The target is cytidine deaminase from Microcystis.

Target sequence: MTLSEQERQQLCDTAREVAKLSYSPYSRFRVGAAVLTDKKIYAGTNVENASYGLSLCAERATLAQIIAAGDREVRAIAIACIDGKNDISQLTPCGACRQWIAELAPQAEIIVCGTQQNYRFNLSDLLPFSFRF

Starting antibody Fv, numbered sequentially along each chain: VH: DVQLQESGPSLVKPSQTLSLTCSVTGDSISHQGWSWIRKFPGNRLEYMGYVGYDGDSEYNPSLKSRISITRDTSKNQYYLDLNSVTTEDTATYYCANGEFEYWGQGTLVTVSA VL: DIVLTQSPATLSVTPGNSVSLSCRASQSVGFILHWYQQKSHESPRLLIKYAKRLESGIPSRFSGSGSGTDFTLSINSVETEDFGMYFCQQPIKQPYTFGGGTKLEIK

Predicted complex (target, then binder):
């Protein structure tokens, strides 16, 4: 569960690097995610669609890869935007992403990578927004 | 573990520039953001600004015209320059990491003629 | 700027008793509020992140609660080492701000 500072820095760097590949022509906000499992680091980006409801967040794109790879043991999820410094409100997992994290990675540390600081949450820090039945 | 240590003058004359150095050990300063905070007589804390992981800085608007925060990654140090000081800038100055987990010991700077 | 108002300014307590310290924000900070302890001639020490998460090495008699604009730091059975200043901080909206502090002192 506990990550080293080097692991956190590596995840945030990976998320920033992969964000450069984002498909985000409508918002112009390039978002990347890096997910650390017991086995390796996975990376993914947001994929926007002209029909807003069909857009895919970087977190979910990356979690889907992990499931498709047969991997399950998620230790951490880092999220970064390389556009729009210091606006972390757009990087806090949305309701849909919180539900996916609750289902697939409930023990993971969630890192929102910022320019001044990283915000490091557990899912329990976000409980009012990720209730399960 | 990350350790921070402030250094610089303890006495600065009005209208001069207050210059402080924060020396960081235990991690590279390029890995996160780093801040300056000051504590006035009477226990009021003021966040002054930061230099980010990318080397860019942002400042408290109350200080924007007078403040500069920079870094030197080869020395693993970052700096505070506060211009045109007055006696109201007398405070204990702290450096801290971006998540405010690690703080220096603080250095008292008195602005007096 | 988000103003954090701490009350009371001074709280006198006999060791062994429990206390609560209040921090009120001028606008919502969600749950992104930290608590610090500062003793004389020392730097601030982070106690609690995100309103409720106790930092490693901090005694379990400390706890935090609240969200939005109203936050509380509780110390269950105060010990002599707990006397000093306590500050809240919002580190979510620039410029980050601190409360004015509560001095916890022996009665």
């Amino acid at each position: 569960m506990t990550l080293s500072e080097q692991e956190r820095q590596q995840l945030c760097d990976t998320a920033r690097e992969v964000a450069k590949l984002s498909y985000s022509p409508y918002s112009r906000f390039r978002v990347g995610a890096a997910v650390l499992t017991d086995k390796k680091i996975y990376a993914g980006t947001n994929v926007e669609n002209a029909s807003y409801g069909l857009s895919l967040c970087a977190e979910r794109a990356t979690l889907a890869q992990i499931i498709a790879a047969g991997d399950r043991e998620v230790r951490a999820i880092a999220i970064a935007c390389i556009d729009g410094k210091n606006d972390i409100s757009q990087l806090t997992p949305c309701g849909a992403c919180r539900q996916w994290i609750a289902e697939l990675a409930p023990q993971a540390e969630i890192i929102v990578c910022g320019t001044q600081q990283n915000y490091r949450f557990n899912l329990s820090d976000l409980l009012p927004f990720s209730f399960r039945f | 573990d990350v350790q921070l240590q402030e250094s610089g003058p303890s006495l600065v004359k009005p209208s001069q520039t207050l210059s402080l150095t924060c020396s960081v050990t235990g991690d590279s300063i390029s890995h996160q953001g780093w801040s300056w905070i000051r504590k006035f007589p009477g226990n009021r804390l003021e966040y002054m600004g930061y230099v980010g992981y990318d080397g860019d800085s942002e400042y408290n608007p109350s200080l924007k015209s007078r403040i500069s925060i920079t870094r030197d990654t080869s020395k693993n140090q970052y700096y505070l320059d506060l211009n045109s000081v007055t006696t109201e800038d007398t405070a204990t100055y702290y450096c801290a990491n971006g998540e405010f987990e690690y703080w220096g010991q603080g250095t008292l700077v008195t602005v007096s003629a | 700027d988000i103003v954090l108002t701490q009350s009371p300014a001074t709280l006198s307590v006999t060791p062994g008793n429990s206390v609560s310290l209040s921090c009120r924000a001028s606008q919502s900070v969600g749950f992104i509020l930290h608590w610090y302890q500062q003793k004389s001639h020392e730097s601030p020490r982070l106690l609690i992140k995100y309103a409720k998460r106790l930092e490693s090495g901090i005694p379990s008699r400390f706890s935090g609660s609240g969200s939005g604009t109203d936050f509380t730091l509780s110390i269950n059975s105060v010990e002599t080492e707990d006397f000093g200043m306590y500050f809240c901080q919002q580190p979510i909206k620039q410029p980050y701000t601190f409360g004015g502090g509560t001095k916890l002192e022996i009665k």

Every structure and every effect on binding described here is a computational prediction, not a measurement.

The first mutant is VH G98T, in CDR-H3, where the backbone of Gly98 hydrogen-bonds to target Gln116. Predicted binding is greatly reduced, and the starting design remains the running best. The calculation finds no reliable way to seat this mutant on the target. A likely explanation is that the close backbone approach leaves little room for a side chain.

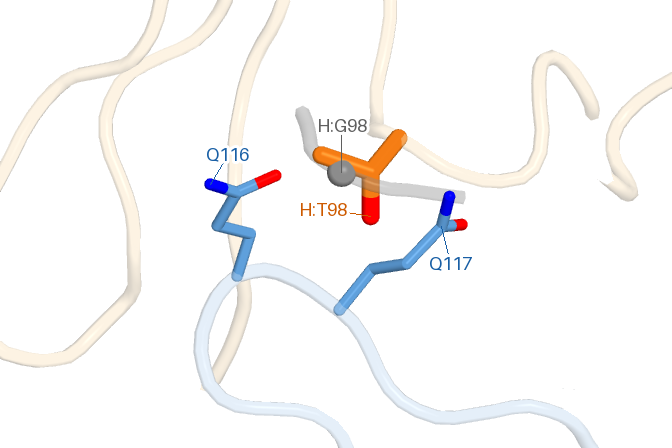
VH G98T beside target Gln116 and Gln117, with the old side chain in gray, the new one in orange and target residues in blue. Throughout, dashed lines are the polar contacts of just the one model drawn; the text counts only contacts that most of the models share.

VL K49E reverses the charge of a framework lysine that lies near the equally positive Arg120 of the target. Predicted binding is essentially unchanged, and the mutation is not kept. Glu49 forms a salt bridge with Arg120, but VL Arg53 now lies near that arginine, and VH loses hydrogen bonds to target Asn86 and Arg16. The local gain may be offset by these shifts.

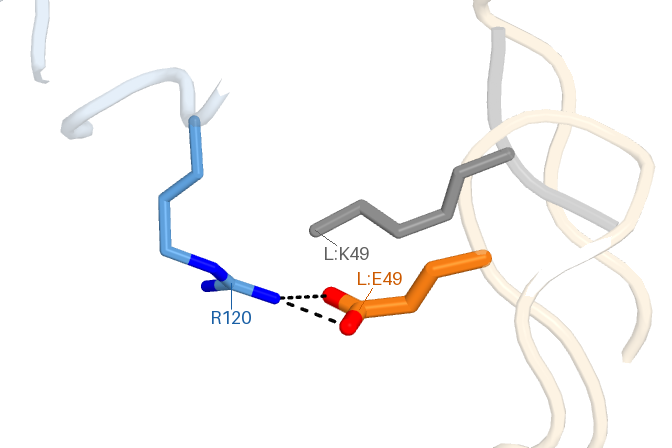
VL K49E with target Arg120.

Another charge reversal, VH D27K, alters a CDR-H1 aspartate that has no lasting contact with the target. The mutant ranks better and becomes the running best. Lys27 makes a salt bridge with target Glu5, VH Tyr102 hydrogen-bonds to the same glutamate, and VH His31 engages target Asp13. Some CDR-H2 contacts are lost, including the salt bridge from Asp56 to target Lys85. A positive side chain probably suits this acidic stretch of target helix better than a negative one.

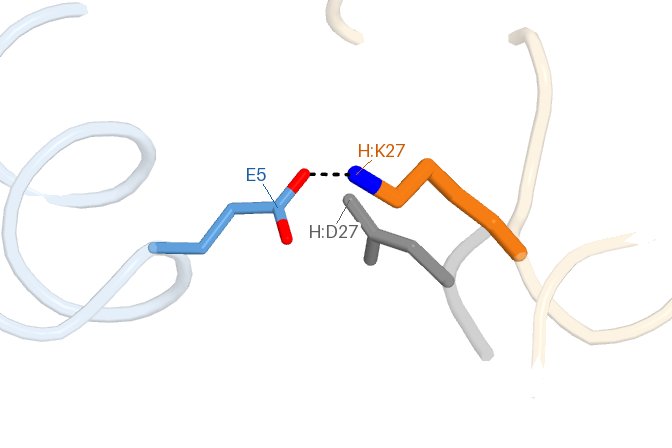
VH D27K with target Glu5.

The next mutant combines VH E58G and VL G30E. In CDR-H2, Glu58 only grazes target Lys85 and Asn86, while Gly30 in CDR-L1 has no persistent contact. The pair is favored by the calculation, and both mutations pass into the running best. Neither new residue holds a steady contact. Elsewhere, the VH Gly98 backbone gains a hydrogen bond to target Gln117 as VL Pro91 and Tyr96 lose theirs, and VL Tyr50 packs against target Phe121. These contacts do not clearly explain the gain, and neither mutation can be credited alone.

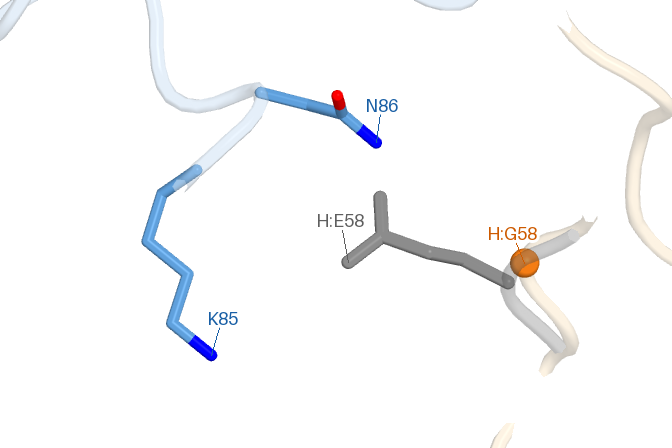
VH E58G with target Lys85 and Asn86.

VH Y53E replaces a CDR-H2 tyrosine that rests against target Arg16 and Thr115 and shares a backbone hydrogen bond with Thr115. The mutation is predicted to impair binding and is dropped. Glu53 keeps those contacts and adds a salt bridge to Arg16, but VH His31 loses its backbone hydrogen bond to that arginine. The aromatic ring may hold Arg16 in a useful position, a service that an opposite charge does not replace.

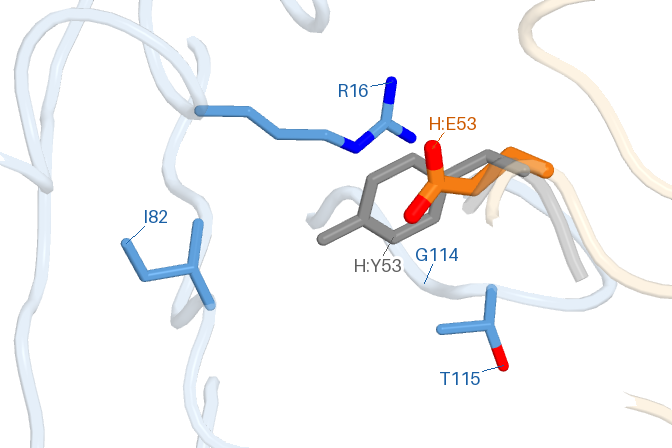
VH Y53E with target Arg16, Ile82, Gly114 and Thr115.

VH Y53K puts a positive side chain in place of the same tyrosine, again next to target Arg16 and Thr115. This mutant ranks worse than the running best and is set aside. Lys53 keeps the backbone bond to Thr115 and hydrogen-bonds to target Asn118 and the Gly114 backbone. It gives up the packing, however, and the bond from VH His31 to Arg16 again disappears. That both charges are disfavored suggests that the shape of the ring matters here.

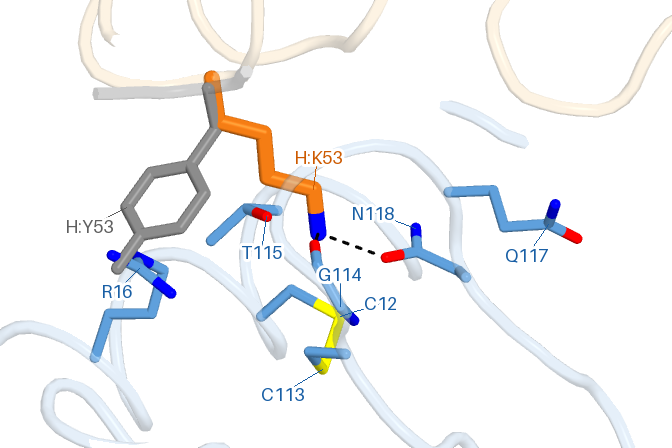
VH Y53K with nearby target residues, including Arg16, Gly114, Thr115 and Asn118.

In CDR-L3, VL P91Y changes a proline whose backbone hydrogen-bonds to target Tyr119. The calculation disfavors the mutation, so proline stays. Tyr91 retains the bond and packs against target Gln117 and Tyr119, and VL Tyr96 also engages Gln117, but the VH Gly98 backbone lets go of that residue. The larger ring may disturb the fit of CDR-H3, or the loop may miss the rigidity of proline.

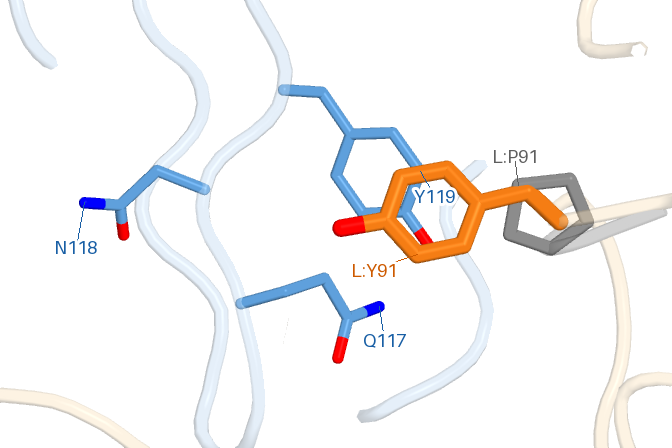
VL P91Y with target Gln117, Asn118 and Tyr119.

VH Y102R replaces a CDR-H3 tyrosine that lies against target Glu5 and hydrogen-bonds to it. Predicted binding stays about the same, and the running best keeps its tyrosine. Despite its complementary charge, Arg102 forms no lasting contact with the target. The tyrosine's contact with Glu5 appears dispensable, perhaps because VH Lys27 already pairs with the glutamate.

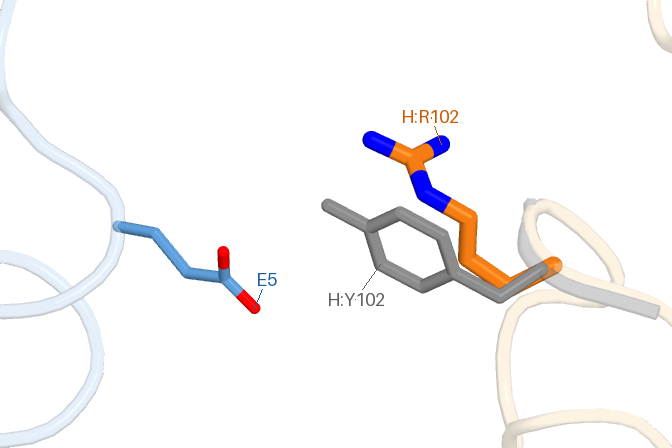
VH Y102R with target Glu5.

VH Y53L and VH Y102F are then made together, changing the tyrosine against target Arg16 and Thr115 and the tyrosine at target Glu5. The double mutant ranks far worse and is discarded. Leu53 keeps the tyrosine's contacts, while Phe102, lacking the hydroxyl, no longer engages Glu5. VH His31 loses its packing against target Asp13 and its backbone bond to Arg16. The earlier mutants cast suspicion on position 53, but this one cannot separate the two effects.

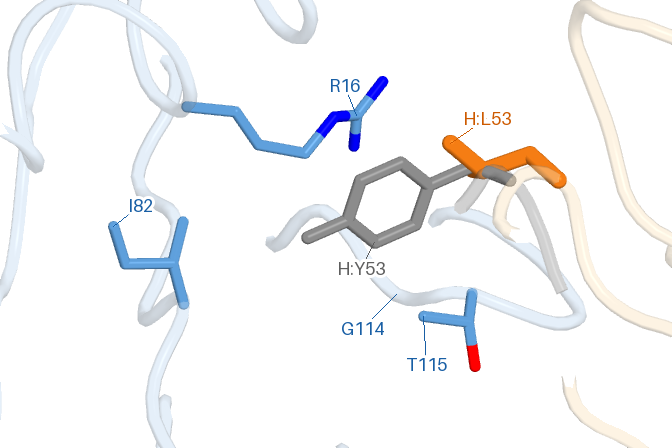
VH Y53L with target Arg16, Ile82, Gly114 and Thr115.

VL I32L moves the branch point of a CDR-L1 side chain that packs against target Phe121. Predicted binding is improved, and this mutant takes over as the running best. Leu32 packs against target Tyr119 instead. The VH Ser57 backbone also gains a hydrogen bond to target Lys85, and VL Lys49 no longer lies close to target Arg120. Leucine probably fits this aromatic patch more comfortably while adding no bulk.

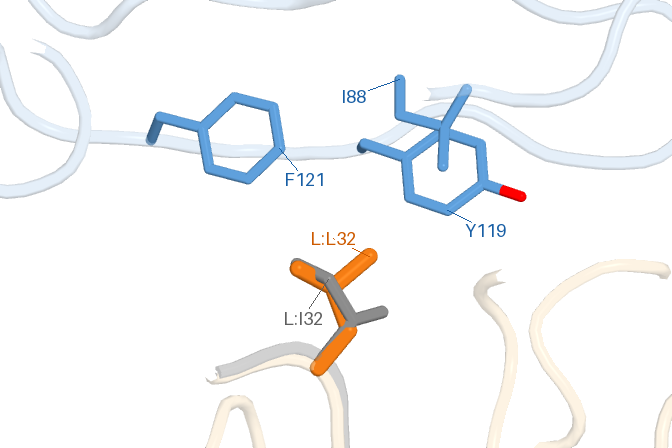
VL I32L with target Ile88, Tyr119 and Phe121.

VH E99Q removes the charge from a CDR-H3 glutamate that packs against target Gln117 and hydrogen-bonds to the backbone of target Asn118. Predicted binding is reduced, and the glutamate is retained. Gln99 preserves the packing but not the hydrogen bond, and neighboring VH Gly98 loses its bond to Gln117. A carboxylate is a stronger acceptor than an amide, which may be what holds this loop against the target backbone.

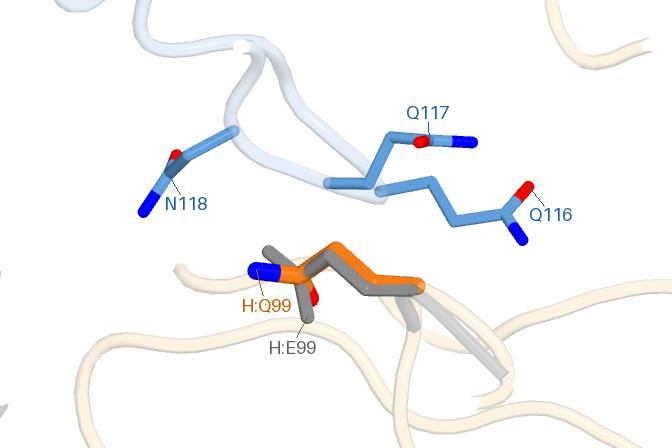
VH E99Q with target Gln116, Gln117 and Asn118.

VL L32W puts an indole ring in place of the leucine that lies against target Tyr119. The calculation strongly disfavors it, and Leu32 stays. Trp32 touches a wider surface, made of target Ile88, Thr92, Tyr119 and Phe121. Yet VL Phe31 loses Phe121, VH Gly98 loses its bond to target Gln117, and the salt bridge between VH Asp56 and target Lys85 breaks. The ring is probably too large, making its own contacts at the expense of others across the interface.

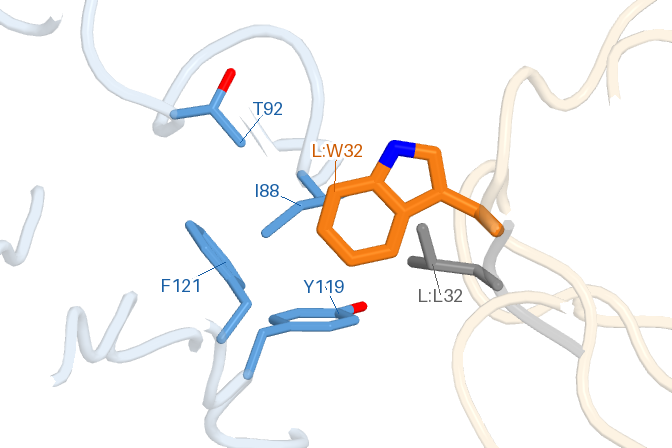
VL L32W with target Ile88, Thr92, Tyr119 and Phe121.

Next door, VL F31M replaces a phenylalanine that packs against target Phe121 and Asp125. The mutant ranks about level with the running best and is not adopted. Met31 covers the same residues, and VL Leu32 now also reaches Phe121. This position seems to be served by a sizable nonpolar side chain, whether aromatic or not.

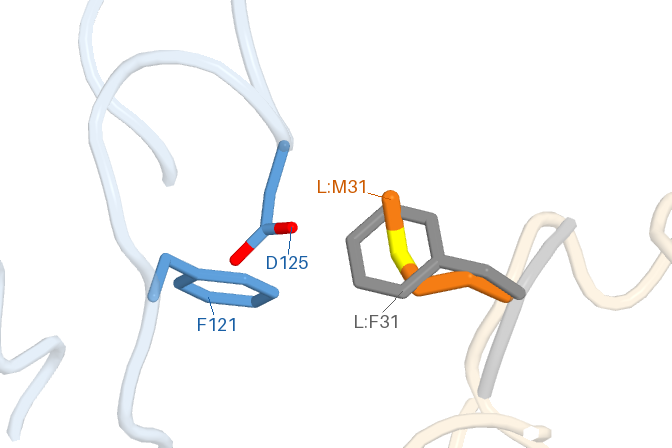
VL F31M with target Phe121 and Asp125.

VH G98N returns to the CDR-H3 glycine, whose backbone now hydrogen-bonds to target Gln116 and Gln117. The mutation is predicted to impair binding severely and is not carried forward. Asn98 packs against Gln116, bonds to its backbone and keeps the bond to Gln117. However, VH Tyr47 loses its hold on Gln116, and VH Tyr50 no longer packs against target Thr115. As with threonine, the likely trouble is a side chain intruding where the fit is already tight.

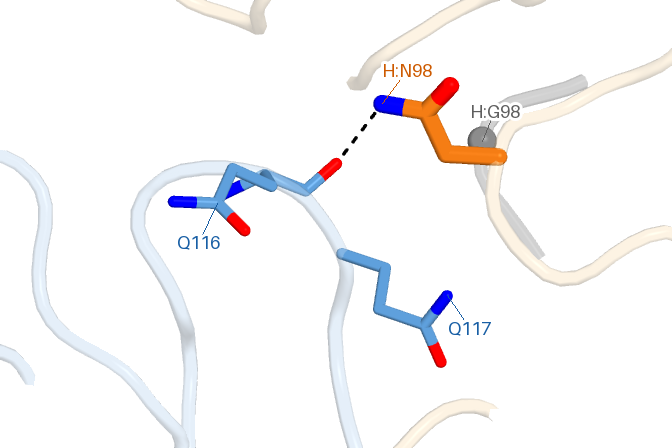
VH G98N with target Gln116 and Gln117.

VH D54Y and VH G58R together change CDR-H2 residues that only brush target Thr115 and Lys85, respectively. Predicted binding falls sharply, leaving the running best as it was. Tyr54 packs against Thr115, and Arg58 forms a salt bridge with target Asp87. Meanwhile, the backbone hydrogen bonds from VL Gln94 to Asp87 and from VH His31 to target Arg16 are lost. The larger side chains may displace existing partners, though the loss cannot be assigned to either mutation.

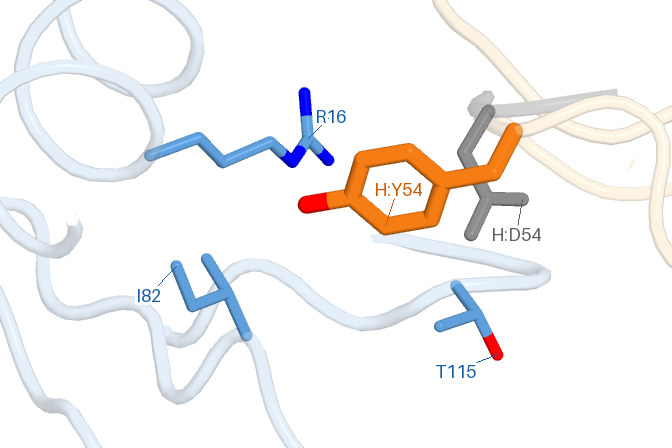
VH D54Y with target Arg16, Ile82 and Thr115.

VH Y53L is now made alone, replacing the tyrosine that lies against target Arg16 and Thr115. It ranks far worse, and the tyrosine remains. Leu53 keeps the packing and the backbone bond to Thr115, but VH His31 loses its contacts with target Asp13 and Arg16. This mutation could therefore account for the earlier result with VH Y102F. Glutamate, lysine and leucine all cost His31 its bond to Arg16, which suggests that tyrosine organizes this corner of the interface in a way that neither charge nor aliphatic packing reproduces.

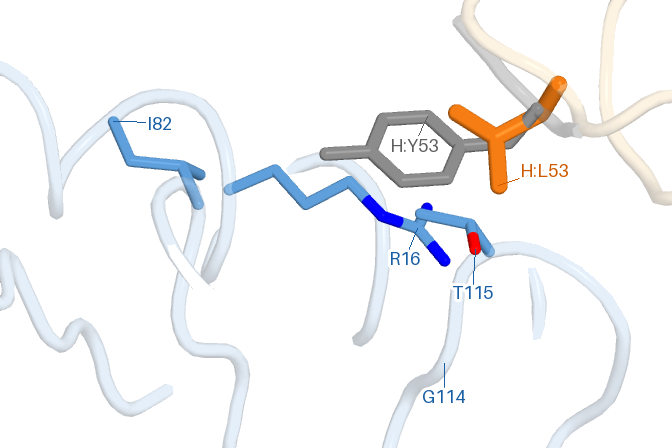
VH Y53L with target Arg16, Ile82, Gly114 and Thr115.

VL R53K changes a CDR-L2 arginine that forms a salt bridge with target Asp125 and hydrogen-bonds to the backbone of target Arg120, close to that residue's positive charge. The calculation shows no appreciable difference, and arginine is kept. Lys53 preserves the salt bridge while shedding both the hydrogen bond and the close approach of like charges. Those two changes may roughly cancel.

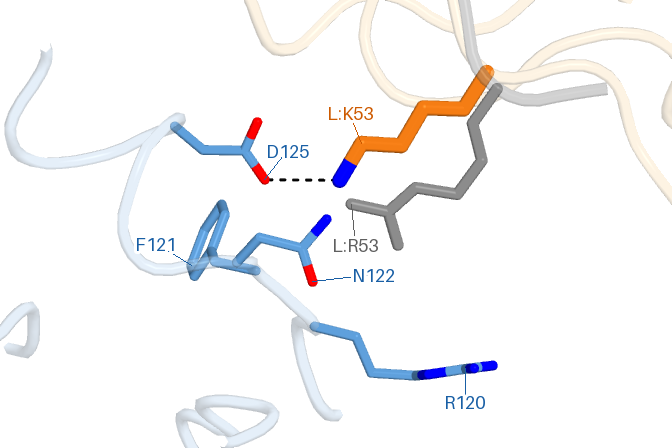
VL R53K with target Arg120, Phe121, Asn122 and Asp125.

The best design overall carries VH D27K, VH E58G, VL G30E and VL I32L. It ranks far better than the starting design in predicted binding, and its interface is modelled with confidence.

Final sequence: VH: DVQLQESGPSLVKPSQTLSLTCSVTGKSISHQGWSWIRKFPGNRLEYMGYVGYDGDSGYNPSLKSRISITRDTSKNQYYLDLNSVTTEDTATYYCANGEFEYWGQGTLVTVSA VL: DIVLTQSPATLSVTPGNSVSLSCRASQSVEFLLHWYQQKSHESPRLLIKYAKRLESGIPSRFSGSGSGTDFTLSINSVETEDFGMYFCQQPIKQPYTFGGGTKLEIK

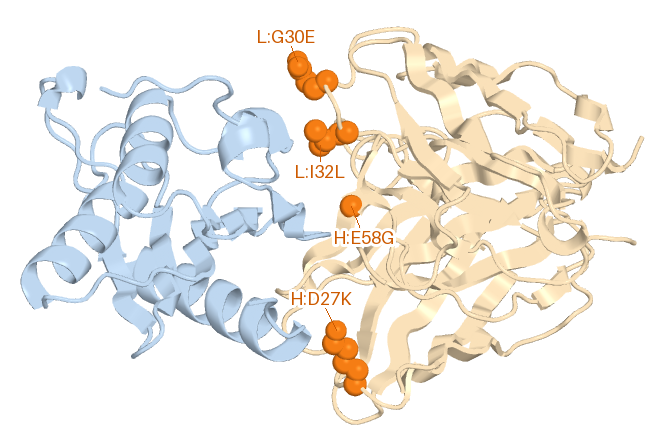
The final complex, with the target in pale blue, the antibody in pale orange and the side chains that differ from the start as orange spheres.

The predictions favor a binder that fits closely along the target from Thr115 to Phe121, with many of its hydrogen bonds involving backbone atoms. At the center, they favor glycine at VH 98 against target Gln116 and Gln117, glutamate at VH 99 to bond with the Asn118 backbone, and proline at VL 91 beside Tyr119. VH Tyr47, VH Tyr50 and VL Tyr96 surround target Gln116 in the model, although they are not varied here.

On the target's helical side, the calculation favors lysine at VH 27 opposite Glu5 and tyrosine at VH 53 against Arg16 and Thr115, with VH His31 engaging Asp13 and Arg16. At target Tyr119 and Phe121, it favors the moderate bulk of leucine at VL 32 and accepts phenylalanine or methionine at VL 31. Either arginine or lysine at VL 53 serves target Asp125, and the substitutions at VL 49 and VH 102, made singly, change little.

The predictions disfavor adding a side chain at VH 98, placing large rings at VL 32 or VL 91, neutralizing VH Glu99, enlarging VH 54 and 58 together, and trading the ring of VH Tyr53 for a charged or aliphatic group. Against this target, a new salt bridge or a wider patch of packing is often not enough to improve predicted binding when it costs the neighboring residues their hydrogen bonds.